Case Study: A Heavy-Chain and Light-Chain Interface on the Sulfur Carrier Protein ThiS

The target is the sulfur carrier protein ThiS from Mucispirillum, and the binder is an antibody Fv, numbered sequentially along each chain.

Target sequence: MNVKINGENHTFNDNITLENIIKELNITINSIVAEVNGQVITKEKFSNTVIKDNDVIELIKFVGGG

Starting design: VH: QVQLQESGPGLVKPSETLSLTCTVSGGSINTIHYYWGWIRQPPGKGLEWIGSIIYGVPAYYNPSLKSRVTISVDTSKNQFSLKMNSMTAADTAVYYCARKSPVPIDLSGDHYRVYIEYWGQGTLVTVSS VL: QSALTQPPSVSGAPGQRVAISCTGSSALIGSIDPIHWYQQLPRTAPKLLIYGGSNRRSGVPDRFSGSQSGTSASLVITGLQPEDEADYFCQSYDSSVKANVFGTGTKVTVL

Predicted complex (target, then binder):
Amino acid sequence: MNVKINGENHTFNDNITLENIIKELNITINSIVAEVNGQVITKEKFSNTVIKDNDVIELIKFVGGG
Amino acid sequence: QVQLQESGPGLVKPSETLSLTCTVSGGSINTIHYYWGWIRQPPGKGLEWIGSIIYGVPAYYNPSLKSRVTISVDTSKNQFSLKMNSMTAADTAVYYCARKSPVPIDLSGDHYRVYIEYWGQGTLVTVSS
Amino acid sequence: QSALTQPPSVSGAPGQRVAISCTGSSALIGSIDPIHWYQQLPRTAPKLLIYGGSNRRSGVPDRFSGSQSGTSASLVITGLQPEDEADYFCQSYDSSVKANVFGTGTKVTVL
């Protein structure tokens, strides 16, 4: 299935979770905020969020206050 | 156009807890694209950053205030709030809520470059018996 | 440590040029920790004037300009107008304490 992450196209197997996508990108989960199709996904929901074909994902890393 | 409005008590007794709420209109707080902040200004004095929050992440606080400050988000009401314990006369100030400029949509973590784009009108909080 | 230091006040006659310095010891790291400037008219909330060292917010007159080098920044007002009488604050990020810091503030008086 095709997924857009931070404006770039990616391909993953069906039924992949947001948590597993973040892990495949080598990103520390505690340093990430996420939106899927404009909906904020909180960290505790990453493992239960199944990604669908043509989903739009935005990932933002933070390293210190803003 | 985003608008921010502070609400809460104008008078707090010494040692009590201040609770302020910022109501956001013209935009959603349910987003990872913006930091939401609290700043204060004692009468006739300068500005002090209290803390900032982005929905989905624990808030960041001024180290000098961190032990007694909590900032939180309520997406169902489109609000964020400030709680400050153990108020003293030195905490008498105008309190502003704010929205910062957009956070870059990338994995760089360069959030220290965001600036305060919108300010609320401010609300005076006086700490007195 | 601390703060961004600004002169307490500057003054000029209408049409003149005034400059406001903003100097820090730890908050400015060249182009990495940019300085932002806010204008606060009497009895009002601050508003953004300059961001990223030198960028004017939309609607800010050309007579306002910002520059930054090392740990020092400057806000310049040319063609000073009576409505420019306000308090001006610089702001940056202090990476040593991971905190946003404001300058001490400068009152501009138009004579």

Nothing here was tested in the laboratory: all structures, and all effects on binding, are a model's predictions.

The first mutant carries heavy-chain Tyr60Arg + Asp106His, in CDR-H2 and CDR-H3. It is predicted to impair binding greatly, so the starting design remains the current lead. There, heavy-chain Tyr60 packs against target Phe62, Gly64 and Gly65, while heavy-chain Asp106 shares a backbone-to-backbone hydrogen bond with target Lys61. The model finds no reliable placement for either new residue. Arginine's positive charge may suit the surroundings of Phe62 poorly, but the pair cannot be separated.

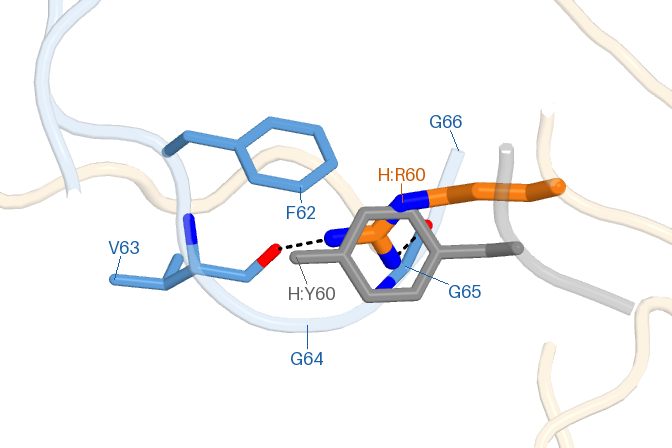
Heavy-chain Tyr60Arg near target Phe62, Val63, Gly64, Gly65 and Gly66, with the old side chain gray, the new one orange and the target blue. Only one of the repeated predictions is pictured each time, with dashes for its possible hydrogen bonds; the text goes by what most predictions agree on, which may be fewer bonds.

The next mutant combines heavy-chain Asp106Gln + Leu107Met, neighbors in CDR-H3. It underperforms the current lead in silico by a large margin and is set aside. Heavy-chain Leu107 packs on target Ile27, Leu59 and Lys61, next to the backbone pairing of heavy-chain Asp106 with Lys61. Neither replacement is placed with confidence. Methionine is nonpolar, as leucine is, and the bond at 106 does not use the side chain, so the contacts leave the size of the loss unexplained.

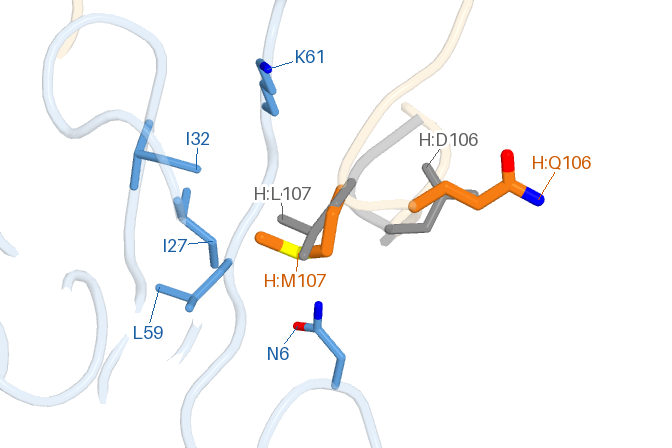
Heavy-chain Leu107Met and Asp106Gln near target Asn6, Ile27, Ile32, Leu59 and Lys61.

Heavy-chain Ile32Val + Tyr55Lys comes next, one substitution in CDR-H1 and one in CDR-H2. The pair is expected to hurt binding badly, and the current lead stands. Heavy-chain Ile32 packs across target Val33, Ala34, Glu35, Val40, Glu58 and Ile60, and its backbone hydrogen-bonds to Glu35. Heavy-chain Tyr55 packs on target Val40. The mutant's own contacts cannot be read reliably. Valine is smaller than isoleucine and may fill this broad nonpolar patch less well.

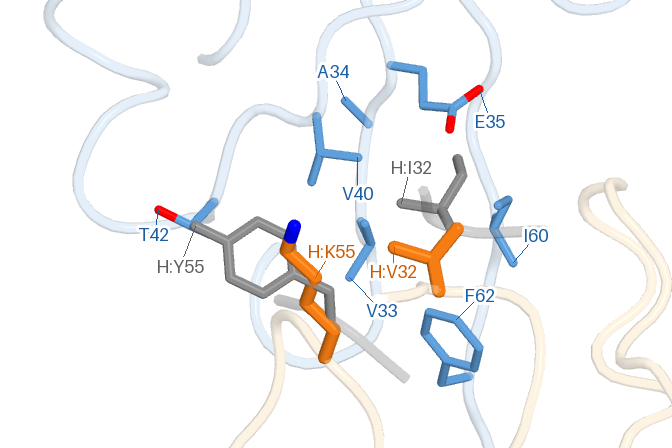
Heavy-chain Ile32Val and Tyr55Lys near target Val33, Ala34, Glu35, Val40, Thr42, Ile60 and Phe62.

Another mutant brings together heavy-chain Tyr35Phe + Asp106Glu, in CDR-H1 and CDR-H3. It is predicted to bind less well than the current lead, which is kept. Heavy-chain Tyr35 packs on target Gly66, and heavy-chain Asp106 again supplies its backbone bond to target Lys61. The model is unsure where both new side chains go. Phenylalanine keeps the aromatic ring but drops the hydroxyl, a possible cost beside a polar backbone; glutamate keeps the negative charge, so charge alone does not account for the result.

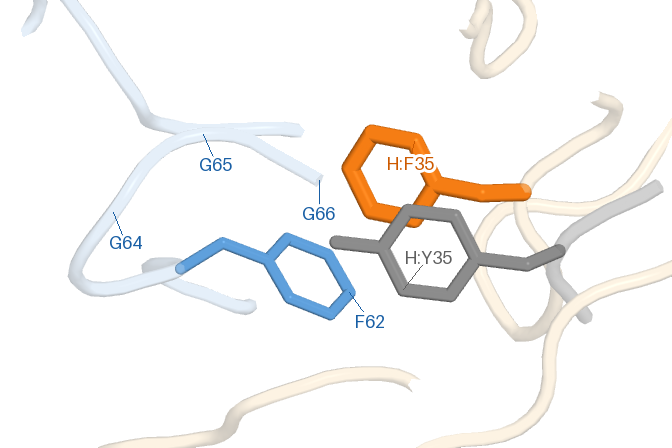
Heavy-chain Tyr35Phe near target Phe62, Gly64, Gly65 and Gly66.

Heavy-chain Tyr60Gly + Tyr112Ser removes two aromatic side chains, one from CDR-H2 and one from CDR-H3. This mutant outperforms the current lead in silico and takes its place, with both substitutions carried forward. Glycine at 60 gives up the packing on target Phe62 and makes only slight contact with Gly64 and Gly65. Heavy-chain residue 112 has no steady target contact before or after. Elsewhere, the side chain of heavy-chain Tyr35 gains a hydrogen bond to the backbone of target Val63 and packs on Gly65, and the bond from heavy-chain Ser52 moves from the backbone of Gly66 to that of Gly65. Heavy-chain Lys100 stops packing on Gly66. Less bulk may let the neighbors resettle, though which substitution matters is unknown.

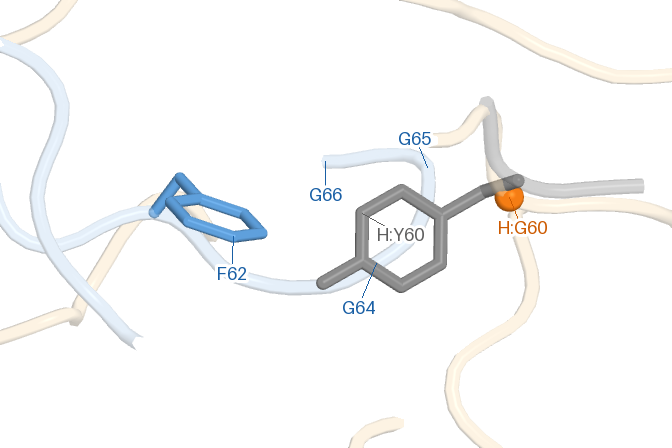
Heavy-chain Tyr60Gly near target Phe62, Gly64, Gly65 and Gly66.

From this new lead, heavy-chain Val57Ala + Gly60Asn alters two CDR-H2 positions. The mutant is predicted to improve binding and becomes the current lead, keeping both changes. Alanine at 57 still packs on target Phe62 but loses Val33. Asparagine at 60 makes slight contact with Gly66. The heavy-chain Ser52 side chain returns to the backbone of Gly66, and heavy-chain Gly109 gains backbone-to-backbone hydrogen bonds with target Val63 and Gly64. In exchange, heavy-chain Tyr35 loses its Val63 bond and Gly65 packing, and heavy-chain Trp49 also leaves Gly65. The new backbone bonds may outweigh these losses, but neither substitution can be credited alone.

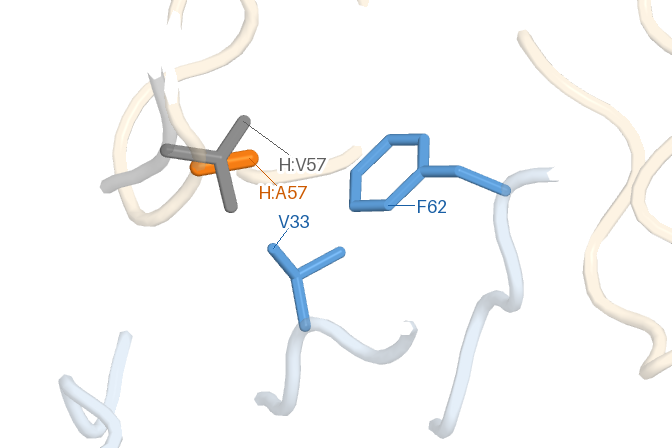
Heavy-chain Val57Ala near target Val33 and Phe62.

Heavy-chain Thr31Met + Val103Tyr changes CDR-H1 and CDR-H3. Binding is predicted to be far weaker, so the current lead remains. Heavy-chain Thr31 hydrogen-bonds to target Glu35; methionine, with no hydroxyl, only grazes Glu35 and Val40. Tyrosine at 103 still packs on target Ile60 and adds a side-chain bond to the backbone of Lys61. That gain does not rescue the mutant, which also loses the heavy-chain His33 bond to Glu35 and both Gly109 backbone bonds.

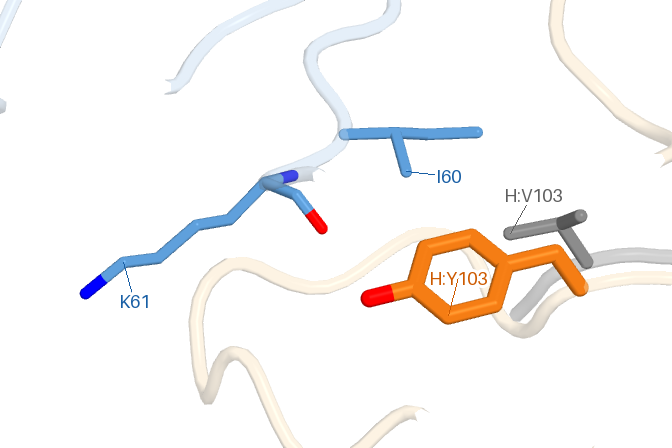
Heavy-chain Val103Tyr near target Ile60 and Lys61.

Two adjacent CDR-H2 residues change in heavy-chain Ile54Lys + Tyr55Leu. The mutant is expected to hurt binding severely, and the current lead holds. Heavy-chain Ile54 packs on target Val33, whereas lysine moves to Phe62. Leucine at 55 keeps tyrosine's packing on Val40. Heavy-chain Thr31 and His33 lose their hydrogen bonds to target Glu35, and His33 also loses its bond to Glu58, though it now packs there. New bonds from heavy-chain Tyr35 to the Phe62 backbone and from Gly109 to the Lys61 backbone do not compensate. Losing polar partners for two acidic residues is a plausible cause.

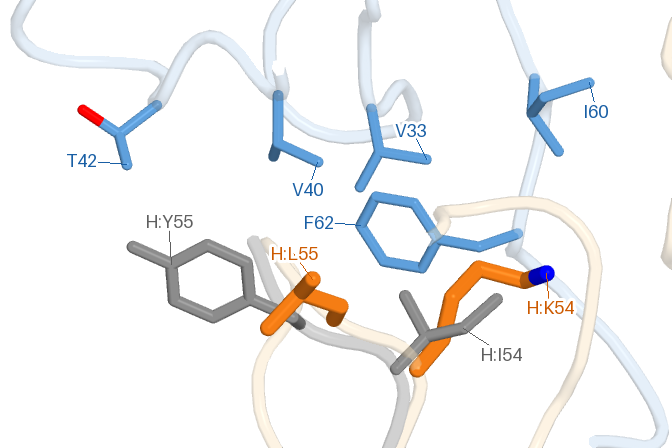
Heavy-chain Ile54Lys and Tyr55Leu near target Val33, Val40, Thr42, Ile60 and Phe62.

Heavy-chain Thr31Pro + Ile105Pro places a proline in CDR-H1 and another in CDR-H3. It falls far behind the current lead in predicted binding and is not retained. Heavy-chain Thr31 bonds to target Glu35, and heavy-chain Ile105 packs on Asn6, Glu58 and Ile60. Neither proline has a trustworthy placement. Proline lacks threonine's hydroxyl and is smaller than isoleucine, so both original contacts are probably weakened.

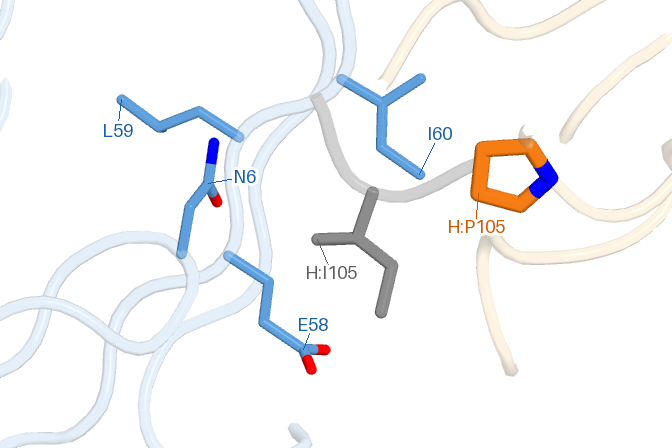
Heavy-chain Ile105Pro, laid onto the earlier design's pose, near target Asn6, Glu58, Leu59 and Ile60.

Next is heavy-chain Tyr35Phe + Lys100Gly, in CDR-H1 and CDR-H3. The computed effect is a large loss of binding, leaving the current lead in place. Heavy-chain Tyr35 packs on target Gly66, while the side chain of heavy-chain Lys100 hydrogen-bonds to the same residue's backbone. The modelled positions of the replacements are uncertain, but glycine has no side chain with which to make the lysine's bond.

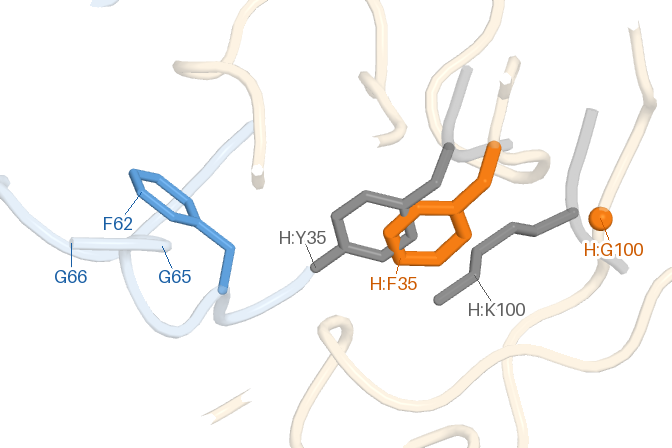
Heavy-chain Tyr35Phe and Lys100Gly near target Phe62, Gly65 and Gly66.

One substitution in each chain defines the mutant heavy-chain Ile32Val + light-chain Tyr93Phe, in CDR-H1 and CDR-L3. It underperforms in silico, and the current lead is unchanged. Valine at heavy-chain 32 keeps its backbone bond to target Glu35 and its packing on Val33, Glu35, Val40 and Ile60, but loses Ala34 and Glu58. Phenylalanine at light-chain 93 still packs on target Gly64 and Gly65. Heavy-chain His33 loses its bond to Glu35. Valine's smaller size fits the reduced packing, though the light-chain change may contribute.

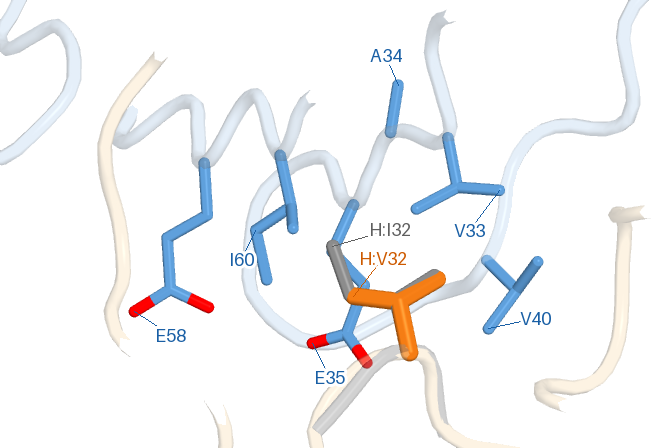
Heavy-chain Ile32Val near target Val33, Ala34, Glu35, Val40, Glu58 and Ile60.

Heavy-chain Tyr35Phe + Gly56Glu alters CDR-H1 and CDR-H2. The mutant is predicted to impair binding, so the current lead stays. Phenylalanine at 35 still packs on target Gly66, while glutamate at 56 loses glycine's slight contact with Val33. Further away, heavy-chain Asp106 loses its backbone bond to Lys61, and Gly109 loses its bonds to Val63 and Gly64. The lost backbone bonds may explain the result, but not which substitution causes it.

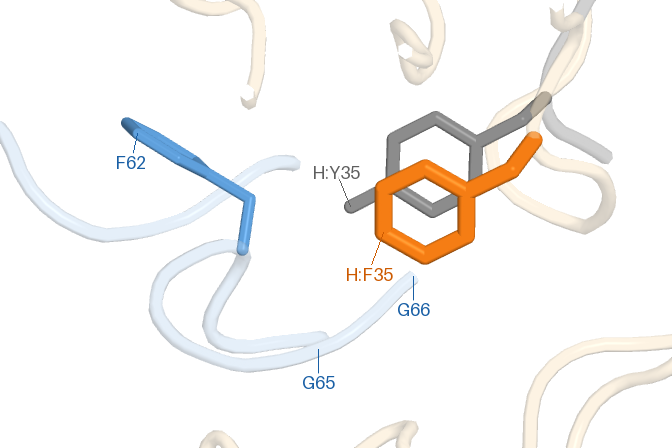
Heavy-chain Tyr35Phe near target Phe62, Gly65 and Gly66.

Heavy-chain Tyr35Lys + light-chain Tyr93Trp changes CDR-H1 and CDR-L3. It is predicted to improve binding and becomes the current lead, with both substitutions retained. The lysine side chain hydrogen-bonds to the backbone of target Gly66, where tyrosine only packed. Tryptophan shifts the light-chain packing from Gly64 and Gly65 to Gly65 and Gly66. Heavy-chain Gly109 exchanges its Val63 and Gly64 bonds for one with the Gly65 backbone; heavy-chain His111 also pairs with that backbone and packs on Gly66. Heavy-chain Ser52 loses its Gly66 bond. A polar lysine and a larger aromatic ring both seem to suit this glycine-rich tail, but their effects are not separated.

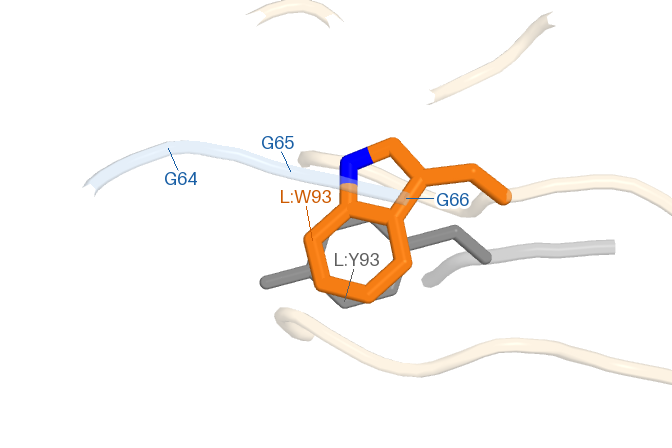
Light-chain Tyr93Trp near target Gly64, Gly65 and Gly66.

Heavy-chain Pro104Leu + Leu107Met returns to CDR-H3. A large loss of binding is predicted, and the current lead is kept. Heavy-chain Pro104 only brushes target Ile60, whereas heavy-chain Leu107 packs on Ile27 and Leu59. Neither new residue is confidently placed. Both replacements are nonpolar, so polarity gives no ready explanation.

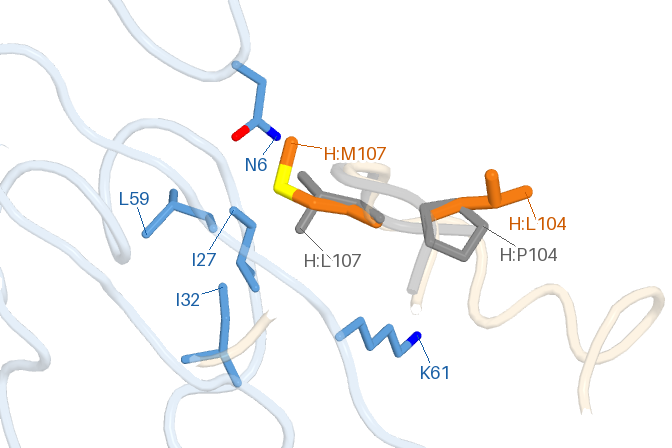
Heavy-chain Leu107Met and Pro104Leu near target Asn6, Ile27, Ile32, Leu59 and Lys61.

Heavy-chain Tyr55Arg + Gly109Ala pairs a CDR-H2 change with one in CDR-H3. The mutant is expected to bind far less well, so it does not displace the current lead. Arginine at 55 still packs on target Val40, but alanine at 109 loses the backbone bond to Gly65. Heavy-chain Lys35 moves its bond from the Gly66 backbone to Gly65's, while Lys100 gains one to Gly66's. Heavy-chain Ile54 gains packing on Phe62, Pro58 loses it, and Ile105 leaves Ile60. Alanine's added bulk may disturb the tight backbone contact.

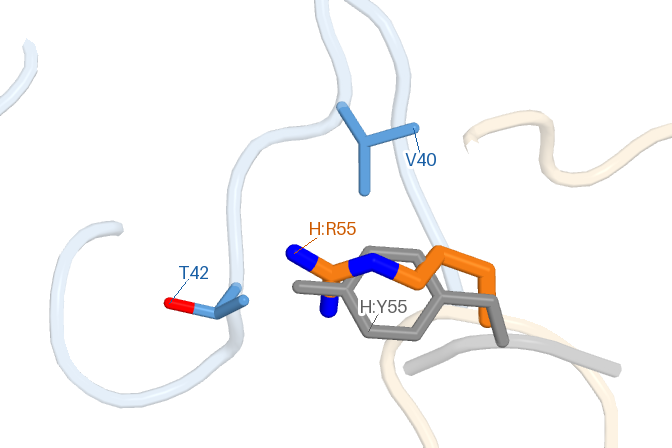
Heavy-chain Tyr55Arg near target Val40 and Thr42.

Heavy-chain Tyr55Phe + Leu107Arg again spans CDR-H2 and CDR-H3. It is predicted to impair binding greatly, and the current lead stands. Phenylalanine at 55 keeps the Val40 packing. Arginine at 107 touches target Asn6, Leu25, Ile27, Leu59 and Lys61 only lightly, replacing leucine's firm packing on Ile27 and Leu59. Heavy-chain Lys35 loses its Gly66 bond and Asp106 its Lys61 bond, despite a new bond from Lys100 to the Gly66 backbone. A positive charge is a likely mismatch for nonpolar residues and for Lys61.

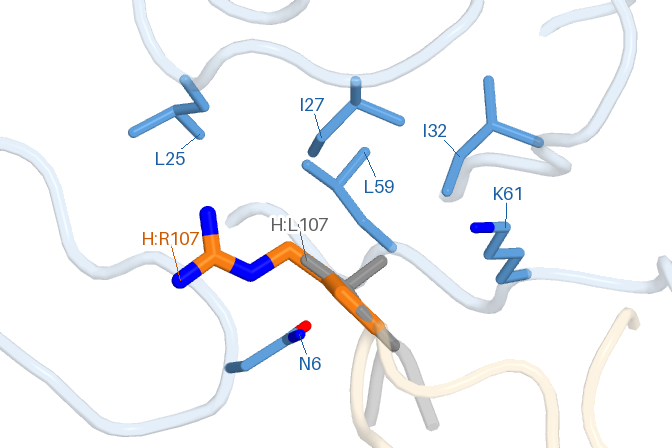
Heavy-chain Leu107Arg near target Asn6, Leu25, Ile27, Ile32, Leu59 and Lys61.

The overall best is therefore the mutant that introduced heavy-chain Tyr35Lys and light-chain Tyr93Trp. It also carries heavy-chain Val57Ala, Tyr60Asn and Tyr112Ser, and is predicted to bind far better than the starting design.

Best design: VH: QVQLQESGPGLVKPSETLSLTCTVSGGSINTIHYKWGWIRQPPGKGLEWIGSIIYGAPANYNPSLKSRVTISVDTSKNQFSLKMNSMTAADTAVYYCARKSPVPIDLSGDHSRVYIEYWGQGTLVTVSS VL: QSALTQPPSVSGAPGQRVAISCTGSSALIGSIDPIHWYQQLPRTAPKLLIYGGSNRRSGVPDRFSGSQSGTSASLVITGLQPEDEADYFCQSWDSSVKANVFGTGTKVTVL

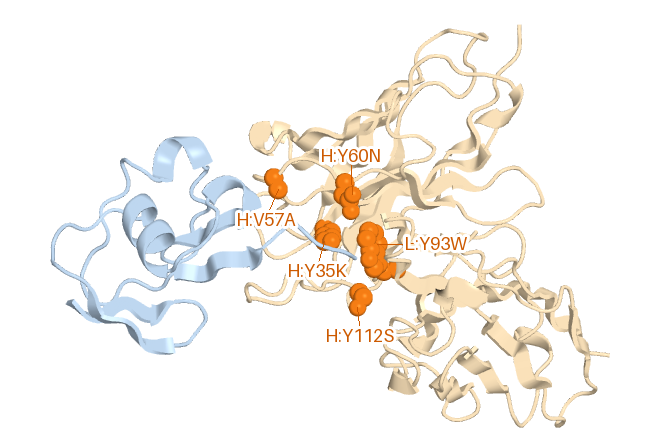
The whole complex, with the target pale blue, the binder pale orange and the side chains that differ from the start shown as orange spheres.

For this target, the predictions favor a nonpolar core flanked by polar contacts. Heavy-chain Ile32, Val103, Ile105 and Leu107 cover the target's nonpolar strand residues and Ile27. Isoleucine is preferred to valine at 32 in both pairs tried, and methionine and arginine both fare badly at 107. Heavy-chain Thr31 and His33 offer hydrogen bonds to Glu35, with His33 also reaching Glu58; methionine and proline at 31 are best avoided.

At the glycine-rich tail, the predictions favor lysine at heavy-chain 35 and tryptophan at light-chain 93, judged together, while phenylalanine at 35 loses out in three different pairs. Small or modest uncharged residues appear to suit heavy-chain 57 and 60, and glycine at 109 looks worth keeping for its backbone bonding. Heavy-chain Tyr55 and Asp106 also merit caution: every replacement tried is predicted to do worse, though always with a partner change, and the contacts do not fully show why.